# Substitutions in a minibinder against a DUF3781 domain-containing protein

The target was a DUF3781 domain-containing protein, or possibly one domain of it. Its binding site combined a helical surface with neighboring loops, and the binder was a helical miniprotein of 94 residues.

Target sequence: MNVENELLKNLDRLHTTELGVVRIKKNLSLETNDVVNWCKTKIESPNAIINRKGKNWYISVYDCIITVNAHSYTIITAHKEKK

Starting binder: SMSLLELLLSKGVTPNEVYRLFFFMALIAEKPGGGKEERDRAMNEFAKNHGLSKKEKDRVVRGIKKAFAGKSLKEKIRIAEEAQKEAERIAANQ

A model of the two together, with the target as the first chain:
């Protein structure tokens, strides 16, 4: 089974915590509080590189890394990978 | 001329990337305004990554839109799955 397809088929389960919203918005300098939708859009990109490592999915797209718990589909964090 | 899937495979697009491309196209169309800016950015990068000319990229976008014409989102996702399977079959026979 292609593991990337599993994440893509379950995007409707993505969520984060109130602290996660604050952290992601700050890390990426987002102008929206809808950080979950922002992350979904990036993960949906045909250019995203999706890897499973341990308990998490790591999604690299453009200059961003998004970390998602593979059991709960909680967005743990998102940040820019490049200094 | 080559089929859409044959074109994509000839550019090194894998069957899984075919699925992700179709899946993206199905979802982006559901966004308010059709997600034009994000679609264009993603497709320009996709074309750069795989060496598609502007004409080839436009053909890919139009071909996928044609395949999705009149389809529900659920049907579009099924079409994406079918496109991956067909791409796998074509690659196995080359």
């Amino acid at each position: 089974m292609n593991v990337e397809n599993e994440l893509l088929k379950n995007l409707d389960r993505l969520h984060t915590t109130e602290l996660g919203v604050v952290r992601i918005k700050k890390n990426l300098s987002l102008e929206t509080n809808d950080v979950v939708n922002w992350c979904k859009t990036k993960i949906e990109s045909p250019n995203a590189i999706i890897n499973r490592k341990g308990k998490n999915w790591y999604i690299s797209v453009y200059d961003c890394i998004i970390t998602v718990n593979a059991h709960s589909y909680t967005i743990i964090t998102a940040h820019k990978e490049k200094k | 001329s080559m089929s859409l899937l044959e074109l994509l495979l000839s550019k090194g697009v894998t069957p899984n990337e075919v699925y992700r491309l179709f899946f993206f196209m199905a979802l982006i169309a559901e966004k308010p305004g059709g997600g034009k800016e994000e679609r264009d950015r993603a497709m320009n990068e996709f074309a750069k990554n795989h060496g598609l000319s502007k004409k080839e990229k436009d053909r890919v976008v139009r071909g996928i839109k044609k395949a999705f014409a009149g389809k529900s989102l659920k049907e579009k996702i099924r079409i994406a799955e079918e496109a991956q399977k067909e791409a796998e079959r074509i690659a196995a026979n080359q």

All structures were predicted, and each outcome came from comparing modelled interfaces rather than from measurement.

Initially, the binder's helix 2 lay across target N2, N5, L8, E44 and P46, while helix 3 met the target loop at P46 and N47. Helix 5 reached target N5 and K9. Each variant was built from and compared with the best design so far, called the reference. All substitutions were in the binder.

## 1. F23W and R41W

This pair was predicted to be harmless but brought no gain, so it was not kept. In helix 2, binder F23 rested against target L8, and tryptophan extended that contact to K9. Binder position 41, in helix 3, had no lasting contact with either side chain.

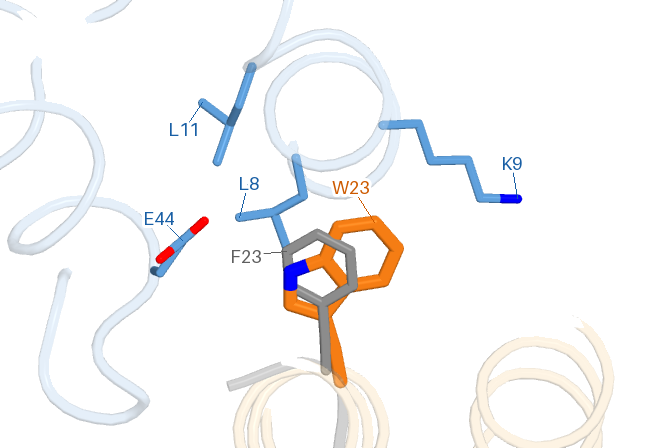
F23W beside target L8, K9, L11 and E44, with the old side chain gray, the new one orange and target residues blue. Here and below, any dashes link polar atoms that lie close in one sampled model; only those that persist from model to model count as bonds in the text.

## 2. R20L and F46Q

The variant underperformed in silico and was dropped. Binder R20, in helix 2, had leaned on target L8 and hydrogen-bonded to the backbone of A48. Binder F46, in helix 3, had used its own backbone to bond to target N47. The variant could not be placed reliably on the target, and this comparison could not apportion the blame.

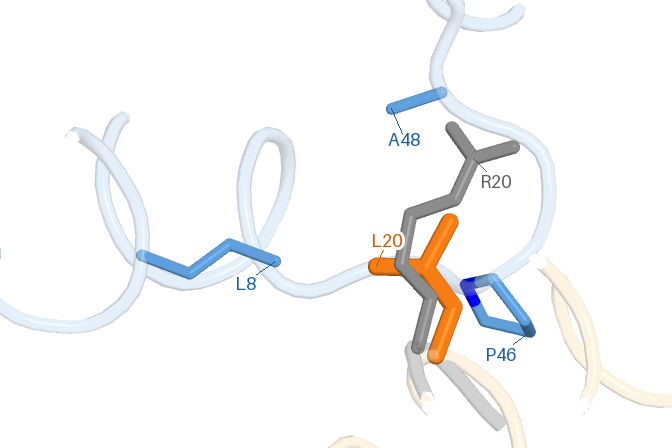
R20L overlaid on the reference pose, near target L8, P46 and A48.

## 3. K31Q and A42L

Predicted binding was reduced, and the reference stayed. Binder K31, in a loop, had only grazed target T41, whereas A42 in helix 3 sat against target P46 and made a backbone hydrogen bond to N47. No dependable binding mode emerged. Leucine may have been too bulky for the alanine's space, but neither substitution was tested alone.

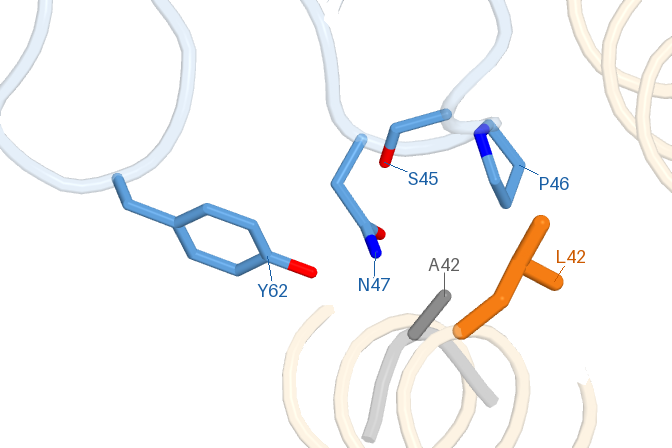
A42L superimposed on the reference pose, with target S45, P46, N47 and Y62.

## 4. R20L

On its own, R20L was disfavored by the calculation and rejected. The binder's placement again became uncertain, so this substitution sufficed to cause trouble without F46Q. Leucine could in principle pack against target L8, but its side chain cannot donate a hydrogen bond to the A48 backbone, a plausible reason for the loss.

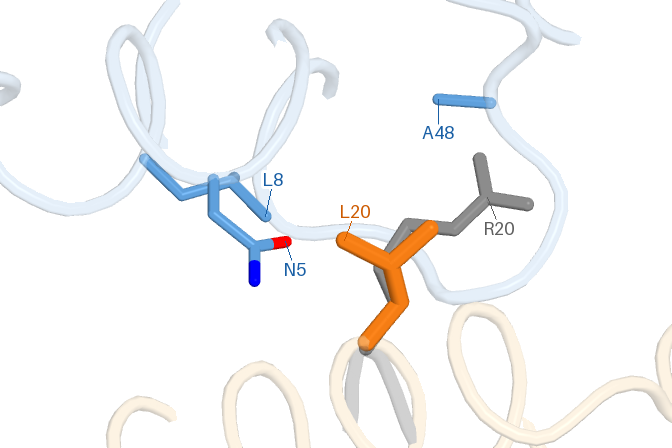
R20L laid onto the reference pose beside target N5, L8 and A48.

## 5. E45L

E45L left predicted binding essentially unchanged and was not adopted. In helix 3, binder E45 touched target N47, while leucine reached both N47 and Y62. The hydrogen bond from binder N49 to target N47 disappeared, perhaps offsetting the added packing.

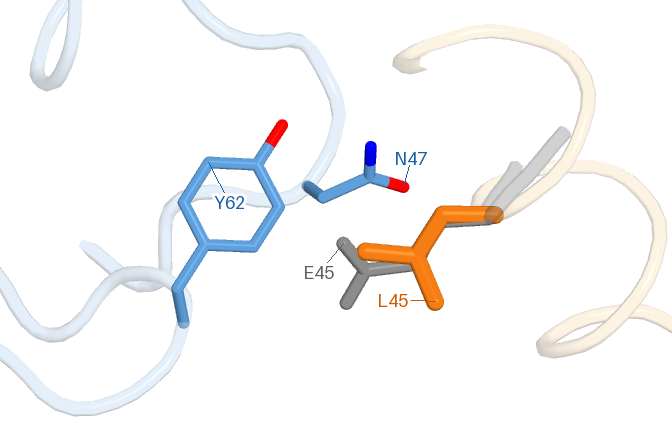
E45L with target N47 and Y62.

## 6. F46I

This substitution was predicted to impair binding and was discarded. The reference's hydrogen bond to target N47 came from the backbone of binder F46, which isoleucine also has, yet no convincing complex formed. The ring's shape may have mattered, or the beta-branched isoleucine may have suited helix 3 poorly.

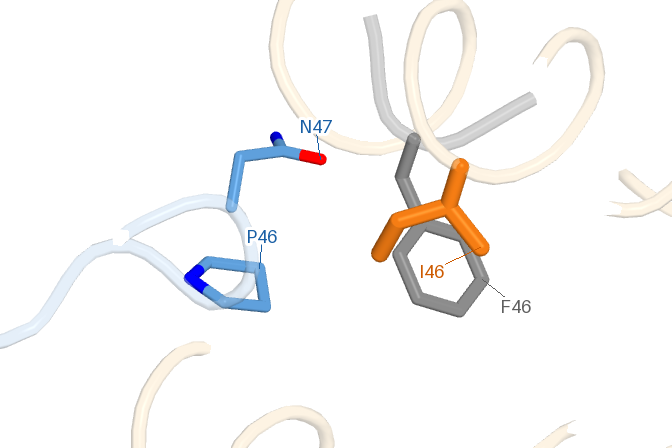
F46I near target P46 and N47.

## 7. R41E

The calculation was indifferent to R41E, so the reference stood. Neither side chain engaged the target consistently from this helix 3 position. Elsewhere, binder E81 gained packing against target K9 without evident benefit.

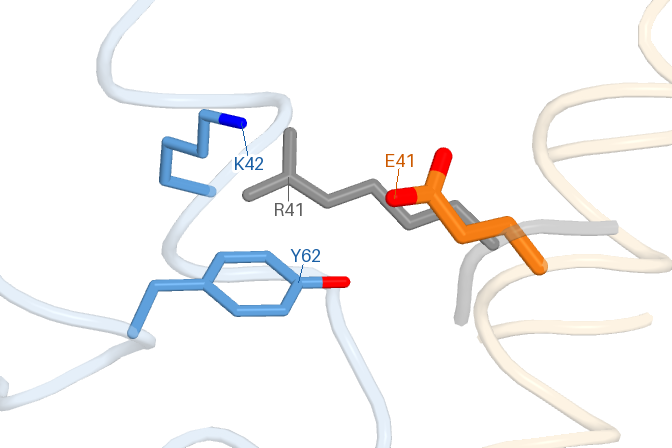
R41E with target K42 and Y62.

## 8. R20F

R20F was predicted to be harmful and was set aside. As with leucine, the binder had no reliable placement. With both an aliphatic and an aromatic replacement disfavored, hydrophobic bulk near target L8 seemed a poor substitute for arginine's hydrogen bond to the target A48 backbone.

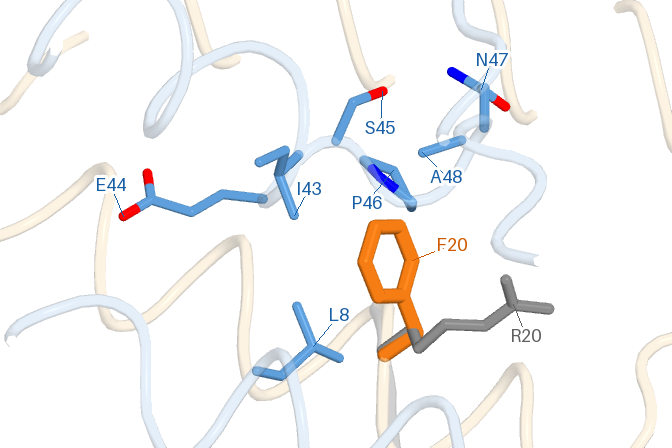
R20F overlaid on the reference pose, with target L8 and I43 through A48.

## 9. L27R

Predicted binding improved greatly with L27R, which became the reference. In helix 2, leucine had rested against target E44 without complementing its charge. Arginine kept that packing and formed salt bridges with target D12 and E44, which probably outweighed its closeness to the positive target K40.

Binder R20 also gained a hydrogen bond to the backbone of target S45. The improvement came despite losses in helix 5, where binder E81 gave up its salt bridge with target K9 and binder Q84 its hydrogen bond to target N5.

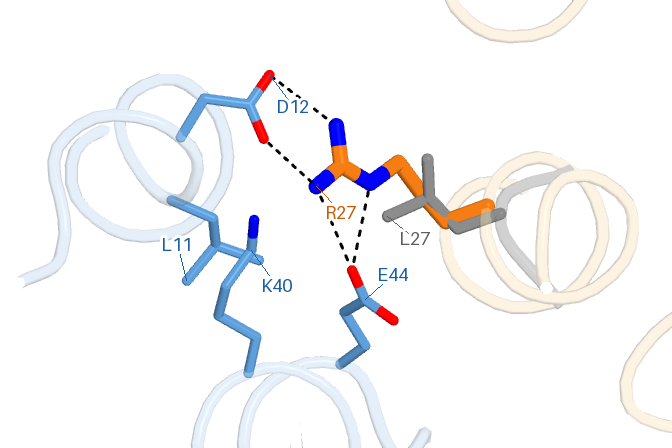
L27R among target L11, D12, K40 and E44.

## 10. E37K

E37K outperformed the reference in silico and was carried forward. Neither residue at this helix 3 position held a steady contact with the target, although binder R41 now packed against target Y62. An indirect effect was possible, but the contacts did not clearly explain the gain.

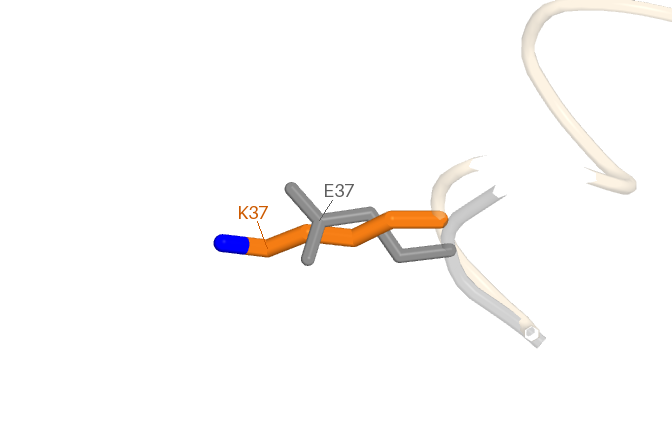
E37K, with no target residue close enough to draw.

## 11. F24Y and R27N

Together these helix 2 substitutions were predicted to impair binding, and neither was kept. Binder Y24 covered target E44, S45 and P46 just as phenylalanine had. Binder N27 still touched target E44 but lacked the salt bridges to D12 and E44, and binder E38 lost its packing against target T41. The shorter, neutral asparagine was the likelier cause, though a cost from tyrosine could not be excluded.

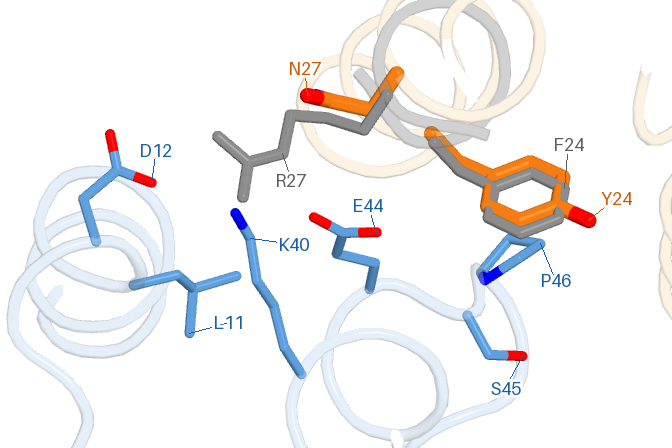
F24Y and R27N with target L11, D12, K40, E44, S45 and P46.

## 12. F46L

The calculation disfavored F46L, so phenylalanine stayed. In this reference, binder F46 packed against target P46 besides making its backbone hydrogen bond to N47. Leucine preserved the bond but lost the packing. Aromatic rings often stack well on proline, and the results for both leucine and isoleucine suggested that the ring was useful here.

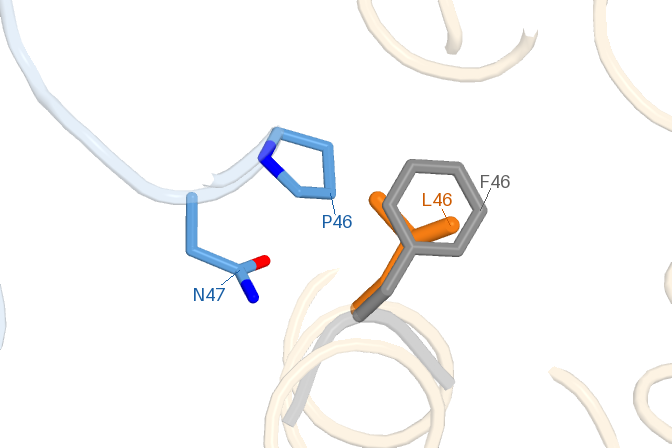
F46L beside target P46 and N47.

## 13. E45L and L52M

This combination was predicted to be helpful, and both substitutions entered the reference. Binder L45 again added target Y62 to the existing N47 contact, while loop position 52 had no persistent contact before or after. Binder E38 gained a hydrogen bond to target Y62, and binder L21 lost its contact with target P46.

Leucine against a tyrosine ring is chemically reasonable, but E45L alone had been neutral in the starting design. The gain could have reflected L52M, the pairing or the changed background.

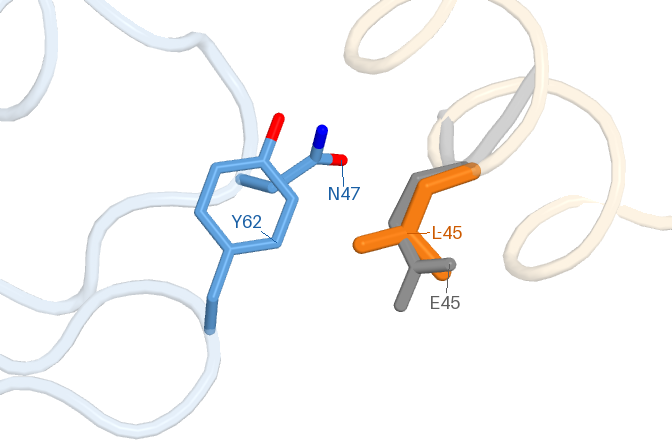
E45L next to target N47 and Y62.

## 14. Y19S and R27M

Predicted binding fell sharply, and the variant was rejected. In helix 2, binder Y19 had lain against target N5, while binder R27 packed against target L11 and E44 and formed salt bridges with D12 and E44. The variant had no trustworthy placement. Methionine removed the charge and serine removed the ring, so either or both could have been responsible.

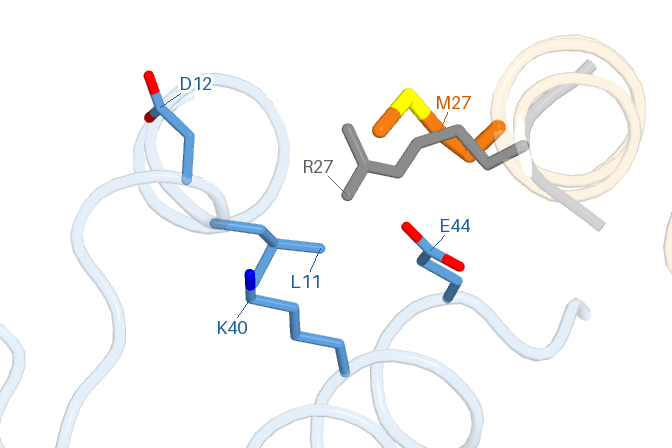
R27M with target L11, D12, K40 and E44.

## 15. N16R and G33E

The pair was favored by the calculation and became the reference. In helix 2, binder N16 had touched target N2 and hydrogen-bonded to N5. Arginine retained the N2 contact and exchanged the hydrogen bond for a salt bridge with target E4. Binder position 33, in a loop, made no stable contact either way.

Binder K31 also gained packing against target T41, and binder Q84 a hydrogen bond to target N2. The new salt bridge was a plausible explanation, but N16R was not tested separately.

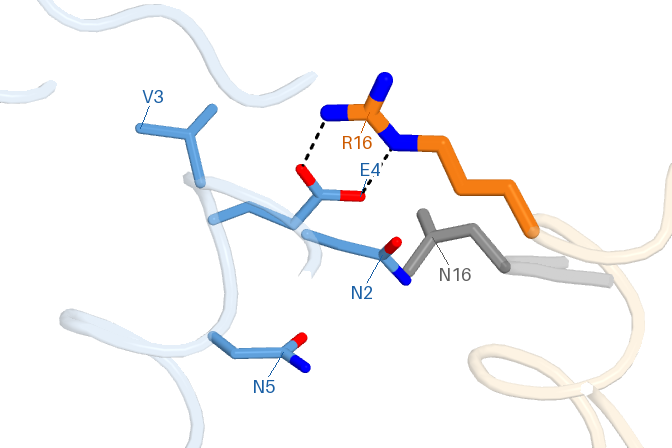
N16R near target N2, V3, E4 and N5.

## 16. K65E

Predicted binding was about the same with K65E, which was not retained. This helix 4 position had no regular target contact with either charge. Binder K31 lost its packing against target T41 at no apparent cost.

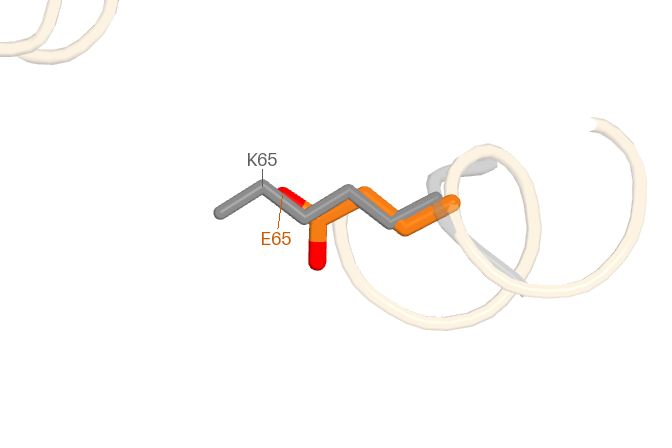
K65E, with no target residue near enough to show.

## What the predictions favor at this target

The best design was variant 15, which carried N16R, L27R, G33E, E37K, E45L and L52M and far outperformed the starting binder in silico.

Final binder: SMSLLELLLSKGVTPREVYRLFFFMARIAEKPEGGKKERDRAMNLFAKNHGMSKKEKDRVVRGIKKAFAGKSLKEKIRIAEEAQKEAERIAANQ

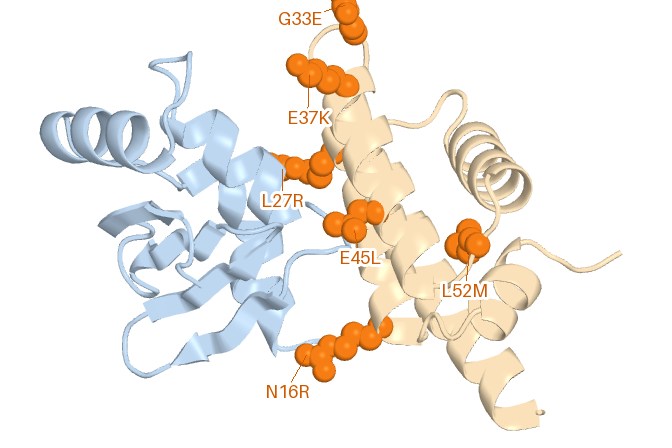
The final complex, with the target pale blue, the binder pale orange and side chains that differ from the start as orange spheres.

Above all, the predictions favored arginine at binder position 27, where a long, positive side chain reached target D12 and E44. They also favored arginine at binder position 20, bonding to the backbone of target S45 and A48, and phenylalanine at position 46, against target P46. Binder Y19, F23 and F24 supplied further aromatic packing, though their individual importance was not established.

With less certainty, since each arrived in a pair, the predictions supported binder R16 near target E4 and binder L45 near target Y62. Binder K37 was favored without a direct contact.

The clearest changes to avoid were hydrophobic replacements for binder R20 and aliphatic replacements for F46. Paired substitutions also argued against neutralizing binder R27, shrinking Y19 or enlarging A42.